# Side-chain substitutions in a nanobody modelled against an SRPBCC domain-containing protein

The target was an SRPBCC domain-containing protein from Actinomycetota.

Target sequence: MAGSTGRNNDIISLRIVTQFPAEAARIFSIIGDGGQWPETLDPRILKRNPNSRVIAALADFSRPEFTIEPNTEGCEVTLLHDLIQNDEDRNEYQKLWSAWFKTINKRVTV

Starting nanobody, numbered sequentially along the chain: QVQLQESGGGLVQAGGSLRLSCAASGSISSNDVAGWYRQAPGKQREFVAISQKDRSRYAGSVKGRFTISRDNAKNTVYLQMNSLEPEDTAVYYCNVFPNEGEYWGQGTQVTVSA

The two are predicted to dock like this:
């Protein structure tokens, strides 16, 4: 089983896909506003494509990227959080993002 | 629109050094995030180094051997690569996020022979 893998195995990413029952523009109004992100993150927004994509850098140089795709049920958001330093941080980010997505879902559900 | 042009790649023996340059056609401030990535044949592009202001971070496989730096007067980002290994063979790309834009260079080939 074990064996030398490749170089850069210490780079970790996290992928979460969530369906929201709201239009892409409404989800973008939340995700594209760094001030609405969980307070502990303090993101620097690197890129906004209206209604479709947000890239940010966090203080640890990790890089969350949101892609928002409209569909018949509202929109699907893919988070790819790249450049995470270790498994402990990834686990903490998983919890943080999951909780935030639940909060967003409550806000956009009647 | 910002254009990025990498240079400084080439063929080098293991243990050697190269300095890559990434010249931007427009202004790059110290606040702009800049980085280097590489792609080996048959592999996905992977992170090498990133900087913002006076902070930087490196992939573990290159830490201590590679240094990212900037020259504000020339709108240029550098990657100094020391103690090169054959496993460092790849096309190296620079990446910059000025003014909420995302820009990539065309890449420069680095080949490290045993």
């Amino acid at each position: 089983m074990a064996g030398s893998t490749g170089r850069n195995n210490d780079i970790i990413s996290l992928r979460i896909v969530t369906q929201f029952p709201a239009e892409a523009a409404r989800i973008f109004s939340i995700i594209g506003d760094g001030g609405q992100w969980p307070e502990t993150l303090d993101p620097r927004i690197l890129k906004r494509n209206p209604n479709s994509r947000v890239i940010a850098a966090l203080a640890d140089f990790s890089r969350p990227e949101f892609t928002i795709e409209p569909n018949t049920e509202g929109c699907e958001v893919t988070l790819l959080h790249d450049l995470i330093q270790n498994d402990e941080d990834r686990n903490e980010y998983q919890k943080l993002w999951s909780a935030w997505f639940k909060t967003i879902n409550k806000r956009v559900t009647v | 629109q910002v254009q990025l042009q990498e240079s400084g790649g080439g063929l080098v023996q293991a243990g050697g050094s190269l300095r890559l340059s990434c010249a931007a056609s427009g202004s790059i401030s110290s606040n702009d995030v800049a980085g280097w990535y590489r792609q080996a044949p048959g592999k996905q592009r992977e992170f090498v180094a990133i900087s913002q202001k006076d902070r930087s971070r490196y992939a573990g496989s290159v830490k201590g051997r590679f240094t990212i730096s900037r020259d504000n007067a020339k709108n240029t980002v550098y990657l100094q690569m020391n103690s090169l290994e054959p496993e460092d063979t790849a096309v190296y790309y620079c990446n910059v996020f000025p003014n909420e834009g995302e820009y990539w260079g065309q890449g420069t080939q680095v080949t490290v022979s045993a």

All structures and binding outcomes described here were computed, and none was measured experimentally.

## 1. N31D and E100R

Combining N31D in CDR1 with E100R in CDR3 gave a predicted loss against the starting design. Binder Asn31 had made a backbone hydrogen bond to target Arg44, and binder Glu100 a salt bridge with target Arg48. The variant could not be placed with confidence. Arginine at position 100 would face a like charge, a plausible but unisolated cause.

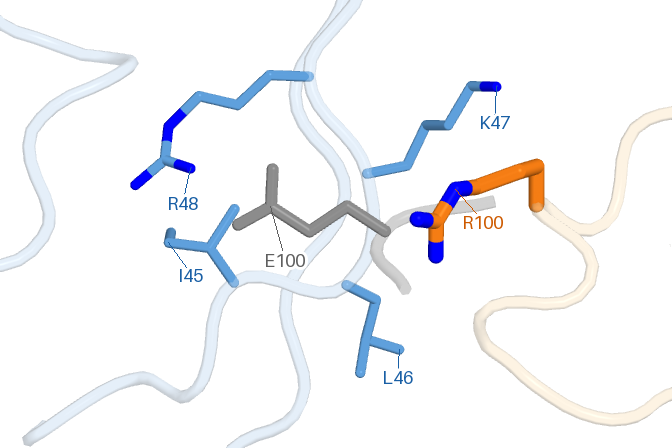
E100R is laid onto the earlier pose near target Lys47 and Arg48, with the old side chain gray, the new one orange and target residues blue. These views use one predicted model apiece and draw its polar contacts as dashes; the discussion ignores those that don't recur across predictions.

## 2. I50S and E100D

A large predicted loss followed I50S in CDR2 together with E100D. Binder Ile50 had packed against target Phe61, and serine offers little nonpolar surface to an aromatic ring. Aspartate keeps the charge of Glu100 but may be too short to reach target Arg48. With no reliable pose, both explanations remained inferences.

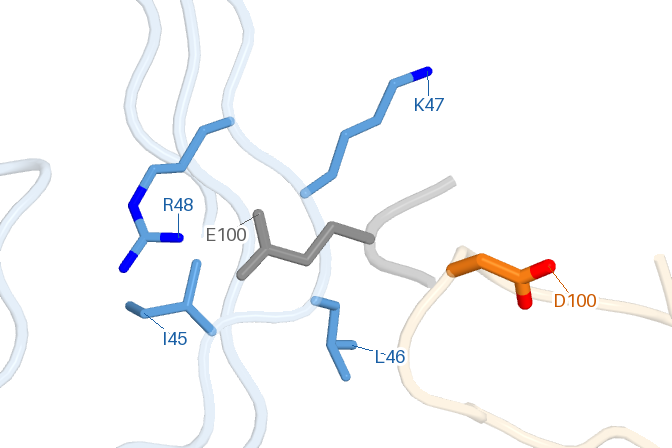
E100D is shown with target Ile45, Leu46, Lys47 and Arg48.

## 3. I50Y and R57Y

The CDR2 pair I50Y and R57Y produced a predicted loss. Both original residues had rested on target Phe61, while binder Arg57 also lay against target Leu83 and Gln85 and hydrogen-bonded to the Leu83 backbone. The new binding mode was uncertain, but rigid rings may fit poorly into space shaped around a branched side chain and a flexible one.

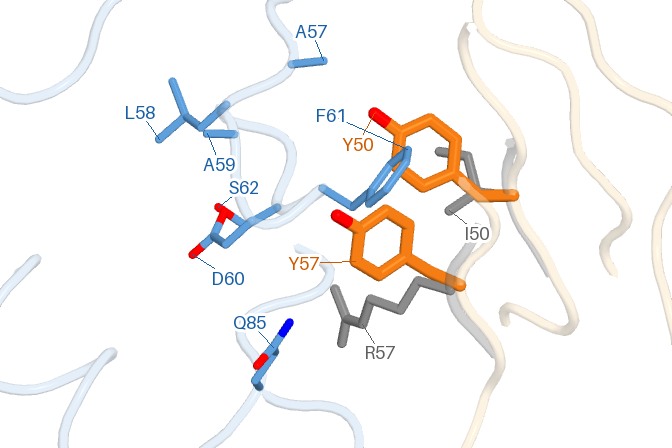
I50Y and R57Y are overlaid on the earlier pose beside target Asp60, Phe61 and Gln85.

## 4. V33R and S56Y

With V33R in CDR1 and S56Y in CDR2, the outcome was a predicted loss. Binder Val33 had packed against target Leu46, whereas binder Ser56 only grazed target Phe61. No dependable pose emerged. Arginine may be unwelcome on a nonpolar patch flanked by target Arg44 and Arg63, although the added bulk at position 56 could also have mattered.

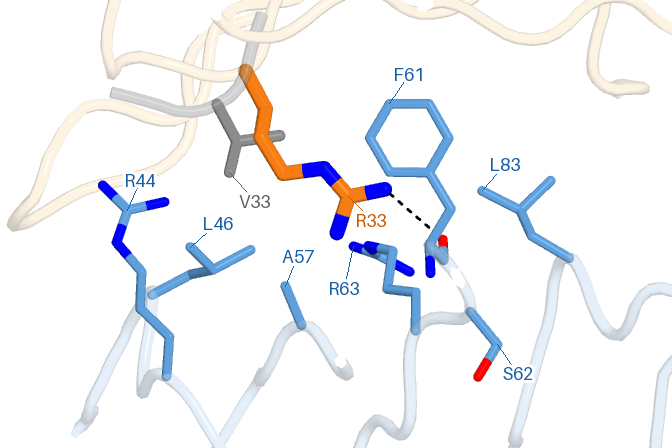
V33R appears among target Arg44, Leu46, Phe61 and Arg63.

## 5. A59R, G101Y and E102G

A59R in CDR2, made with G101Y and E102G in CDR3, brought a predicted loss. Binder Ala59 had been in marginal contact with target Asn8 and Asp10, as had binder Gly101 with target Leu46. Binder Glu102 had packed against target Lys47 and paired with target Arg53, which glycine cannot do. The complex was too uncertain to separate that removal from the added bulk or altered loop flexibility.

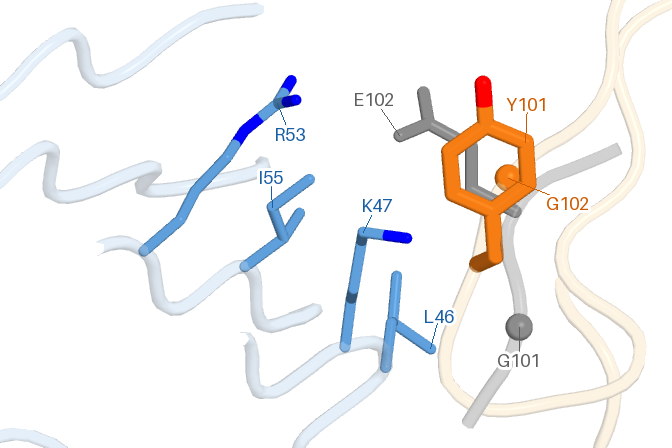
G101Y and E102G are drawn with target Leu46, Lys47, Arg53 and Ile55.

## 6. F97W

On its own, F97W in CDR3 gave a predicted loss. Binder Phe97 had packed against Leu46 and Ile55 on the target's strands. Tryptophan is also aromatic and should suit such a surface chemically, but the variant lacked a confident pose. The larger ring may not have been accommodated by the loop as it then stood.

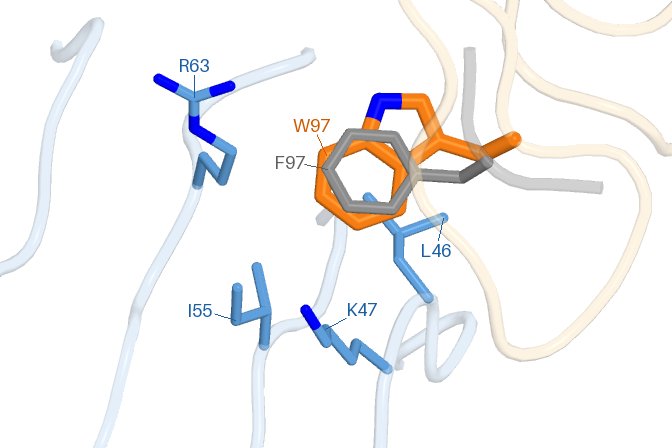
F97W is shown beside target Leu46, Lys47, Ile55 and Arg63.

## 7. S56D and R57V

A predicted loss resulted from S56D and R57V. Valine lacks both the reach that let binder Arg57 span target Phe61, Leu83 and Gln85 and a side-chain donor for the Leu83 backbone. Aspartate meanwhile put a charge at the edge of Phe61. Either could have contributed, and the model did not settle on a pose.

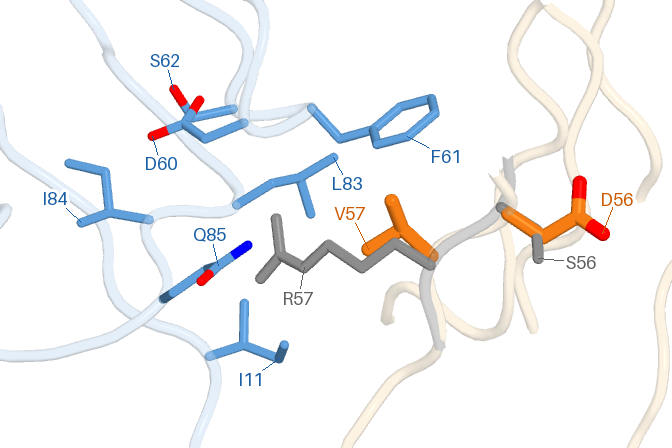
S56D and R57V are superimposed on the earlier pose near target Phe61, Leu83 and Gln85.

## 8. S56A

S56A left predicted binding essentially unchanged and was not carried forward. Like serine, the binder's alanine only brushed target Phe61, which suggested that the hydroxyl contributed little.

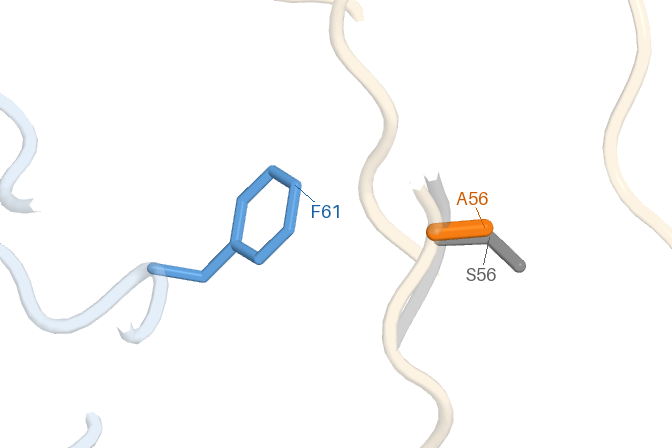
S56A is drawn next to target Phe61.

## 9. I50V and R57N

Shortening two CDR2 side chains through I50V and R57N led to a predicted loss. Valine stays nonpolar but offers target Phe61 less surface than isoleucine. Asparagine can donate a hydrogen bond, yet probably falls short of the target Leu83 backbone. Neither idea could be checked, because the variant's placement was unreliable.

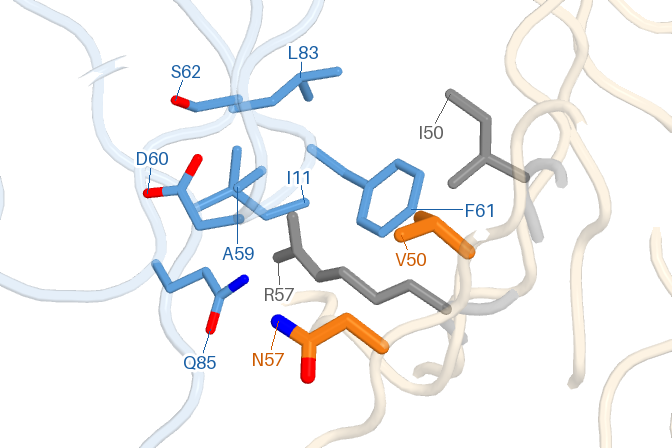
I50V and R57N appear with target Phe61, Leu83 and Gln85.

## 10. S56P, A59L and E102Q

The combination of S56P, A59L and E102Q registered a predicted loss. Proline would constrain the CDR2 backbone, leucine would add nonpolar bulk near target Asn8 and Asp10, and glutamine would remove the charge that paired binder Glu102 with target Arg53. No trustworthy pose was available to distinguish these possibilities.

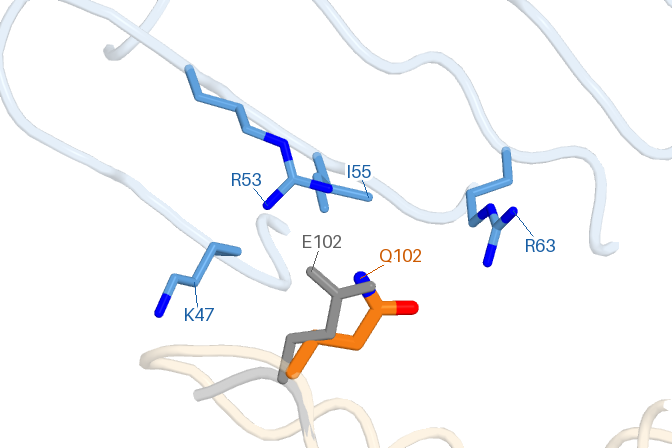
E102Q is laid onto the earlier pose near target Lys47 and Arg53.

## 11. E100W

E100W alone caused a predicted loss, so the starting sequence remained the best design so far. Tryptophan cannot reproduce the salt bridge to target Arg48, and no convincing alternative pose appeared. Together with the arginine and aspartate variants, this suggested that binder position 100 needed both the charge and the length of glutamate.

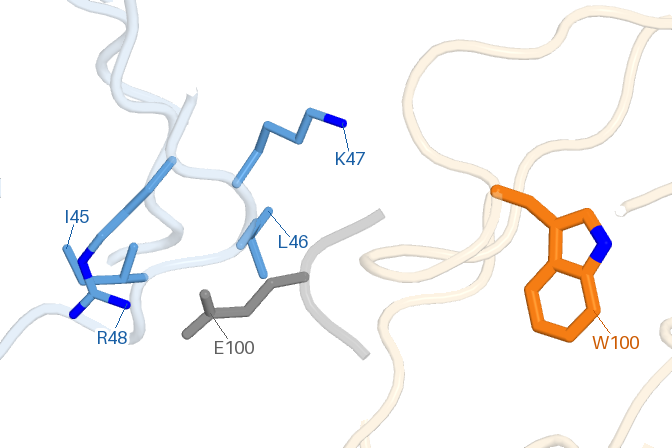
E100W is overlaid on the earlier pose beside target Leu46, Lys47 and Arg48.

## 12. V33Y

V33Y yielded a predicted gain, and the variant became the best design so far. Where binder Val33 had packed only against target Leu46, tyrosine also reached target Arg44, Ala57 and Phe61. A broad, uncharged ring probably filled space that valine left open, linking the Leu46 and Phe61 patches without adding positive charge as V33R had.

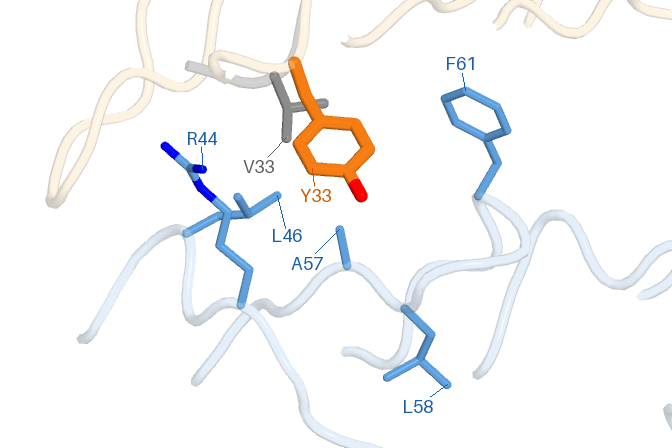
V33Y is shown among target Arg44, Leu46, Ala57 and Phe61.

## 13. N31D and S51T

Adding N31D and the CDR2 substitution S51T produced a further predicted gain, and both were retained. The contacts did not explain it: binder Asp31 kept the backbone hydrogen bond to target Arg44, and binder Thr51 was as peripheral to target Phe61 as serine had been. A negative charge near Arg44 may have helped, but neither substitution was tested alone. If so, the loss in the first variant more likely came from E100R.

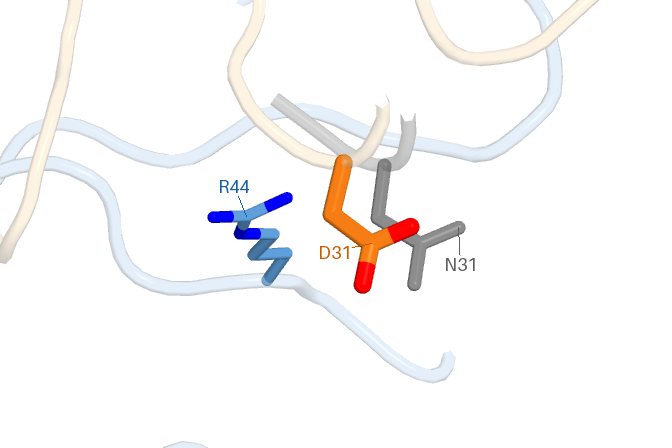
N31D is drawn beside target Arg44.

## 14. D31E, R55N and S56D

D31E, with R55N and S56D in CDR2, gave a large predicted loss against the best design so far. Binder Glu31 exchanged the backbone hydrogen bond for packing and a salt bridge with target Arg44. Binder Asn55 still lay against target Phe61 but lacked arginine's hydrogen bond to the backbone of target Ala59, while binder Asp56 remained peripheral.

The pose also shifted. Binder Tyr33 gained hydrogen bonds to the backbone of target Phe61 and Ser62 and packed against target Arg63. However, binder Asp32 lost its salt bridge to Arg44, binder Phe47 left target Leu83, and binder Phe97 left target Leu46. The new polar contacts apparently did not compensate for the disrupted packing.

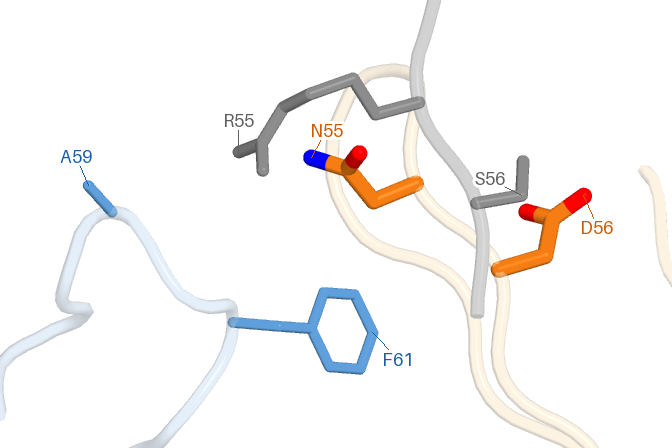
R55N and S56D appear with target Ala59 and Phe61.

## 15. D32Y, R55Y and F97L

For D32Y in CDR1 with R55Y and F97L, the predicted loss was large. The tyrosines replaced the binder residues that had paired with target Arg44 and hydrogen-bonded to the backbone of target Ala59. Leucine replaced a ring that by then packed against target Leu46, Ile55 and Arg63. Disturbing every CDR at once may explain why no credible pose was found.

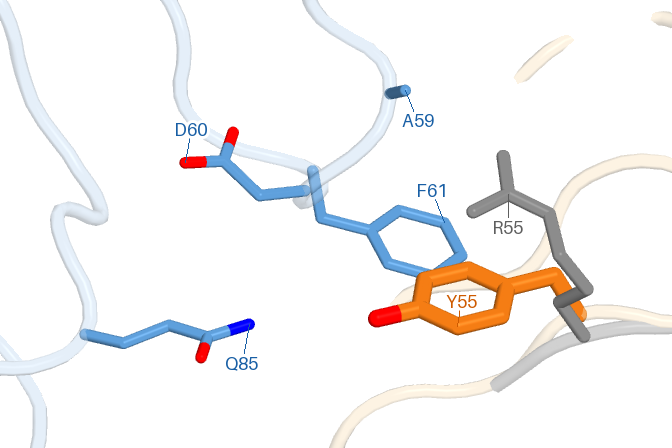
R55Y is superimposed on the earlier pose near target Ala59, Asp60 and Phe61.

## 16. Y33R, R55K and E100I

Y33R, R55K and E100I together incurred a large predicted loss. Arginine displaced the binder ring lying against target Leu46, Ala57 and Phe61. Lysine kept the charge of binder Arg55 but not the guanidinium group suited to bonding with the target Ala59 backbone. Isoleucine might preserve Glu100's packing on Leu46, but not its salt bridge to target Arg48. The pose was unresolved, and individual contributions could not be assigned.

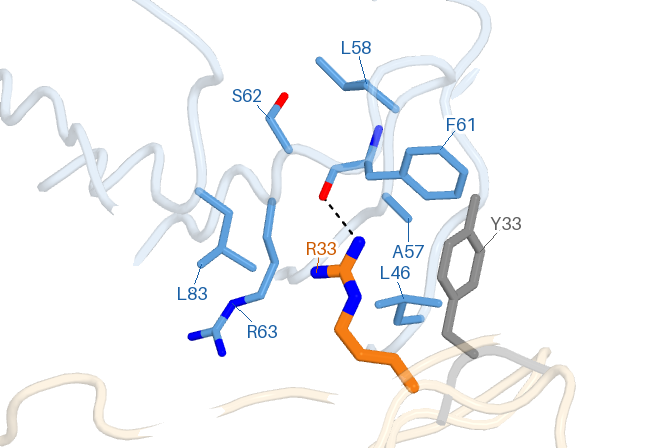
Y33R is shown among target Leu46, Ala57, Phe61 and Arg63.

## 17. F97W

Introduced alone into the best design so far, F97W again gave a predicted loss. Binder Trp97 packed against target Leu46 but gave up phenylalanine's contacts with target Ile55 and Arg63. Binder Tyr33 traded Leu46 for target Arg44, and binder Glu102 lost its salt bridge to target Arg53, although binder Gly101 gained a backbone-to-backbone hydrogen bond with Leu46. The larger ring seemed to unsettle its neighbours without seating fully.

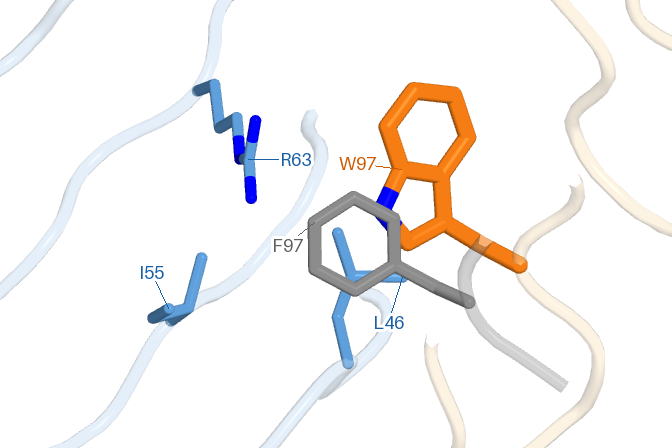
F97W is drawn with target Leu46, Ile55 and Arg63.

## 18. F97W, P98K and G101N

Combining F97W with P98K and G101N, all in CDR3, produced a large predicted gain, and all three were kept. Binder Trp97 packed against target Leu46, Lys47 and Ile55, though no longer Arg63. Binder Tyr33 added packing on target Arg44, and binder Glu100 on Lys47. The salt bridges from binder Asp32 to Arg44 and from binder Glu102 to target Arg53 disappeared.

Binder Lys98, like the proline before it, made no persistent target contact, and binder Asn101 only skimmed Leu46 and Lys47, as glycine had. Since tryptophan alone had twice given a predicted loss, replacing the proline, the glycine or both may have reshaped the loop to accommodate it.

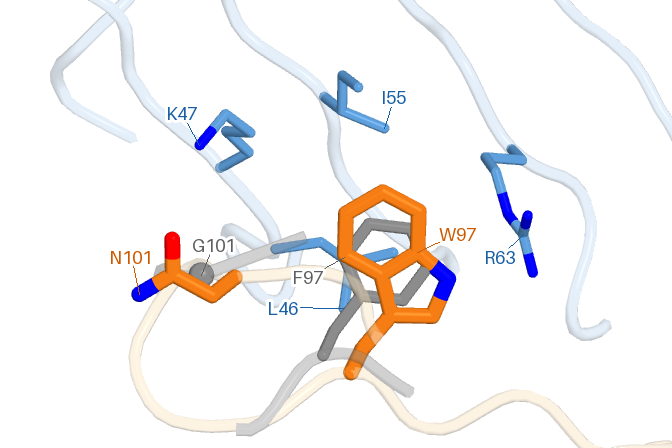
F97W and G101N appear beside target Leu46, Lys47, Ile55 and Arg63.

## What the predictions favor against this target

The best design overall carried N31D, V33Y, S51T, F97W, P98K and G101N. It showed a large predicted gain over the start, with a confidently modelled interface.

Final sequence: QVQLQESGGGLVQAGGSLRLSCAASGSISSDDYAGWYRQAPGKQREFVAITQKDRSRYAGSVKGRFTISRDNAKNTVYLQMNSLEPEDTAVYYCNVWKNENEYWGQGTQVTVSA

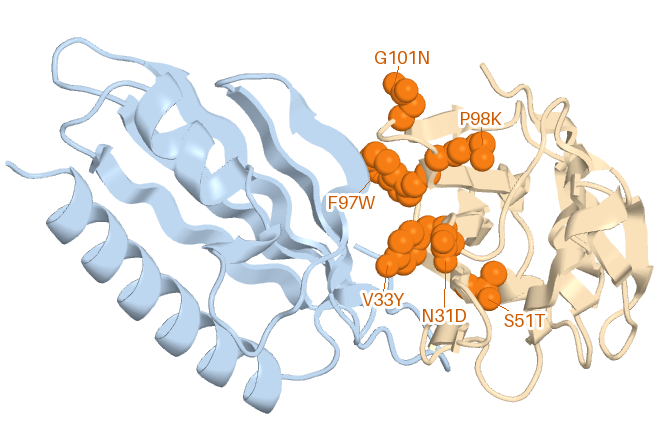
The final complex is shown with the target pale blue, the binder pale orange and side chains that differ from the start as orange spheres.

The predictions favor aromatic cover for the target's nonpolar strand surface. Binder Tyr33 bridged target Leu46 and Phe61, and binder position 97 covered target Leu46 and Ile55, where tryptophan was preferred only alongside Lys98 and Asn101. Binder Ile50, Gln52, Arg55 and Arg57 gathered around target Phe61, with the arginines combining long packing surfaces and hydrogen bonds to the target backbone. Every variant replacing Ile50, Arg55 or Arg57 gave a predicted loss, although always in combination with other substitutions.

At the basic edge, the predictions favor binder Glu100 opposite target Arg48 and are compatible with binder Asp31 near target Arg44. The salt bridges of binder Asp32 and Glu102 were dispensable in the final model. The unaltered framework also contributed: binder Tyr37 hydrogen-bonded to target Arg63, binder Phe47 packed against target Ile11 and Leu83, and binder Gly60, Ser61 and Glu85 engaged the target loop bearing Arg7 and Asp10. Like charges remained between binder Lys53 and target Arg44 and between binder Arg65 and target Arg7, with untested effects.

The predictions argue against arginine at binder position 33, replacing Glu100, shortening the CDR2 side chains that pack on target Phe61, and enlarging position 97 without changing the surrounding loop.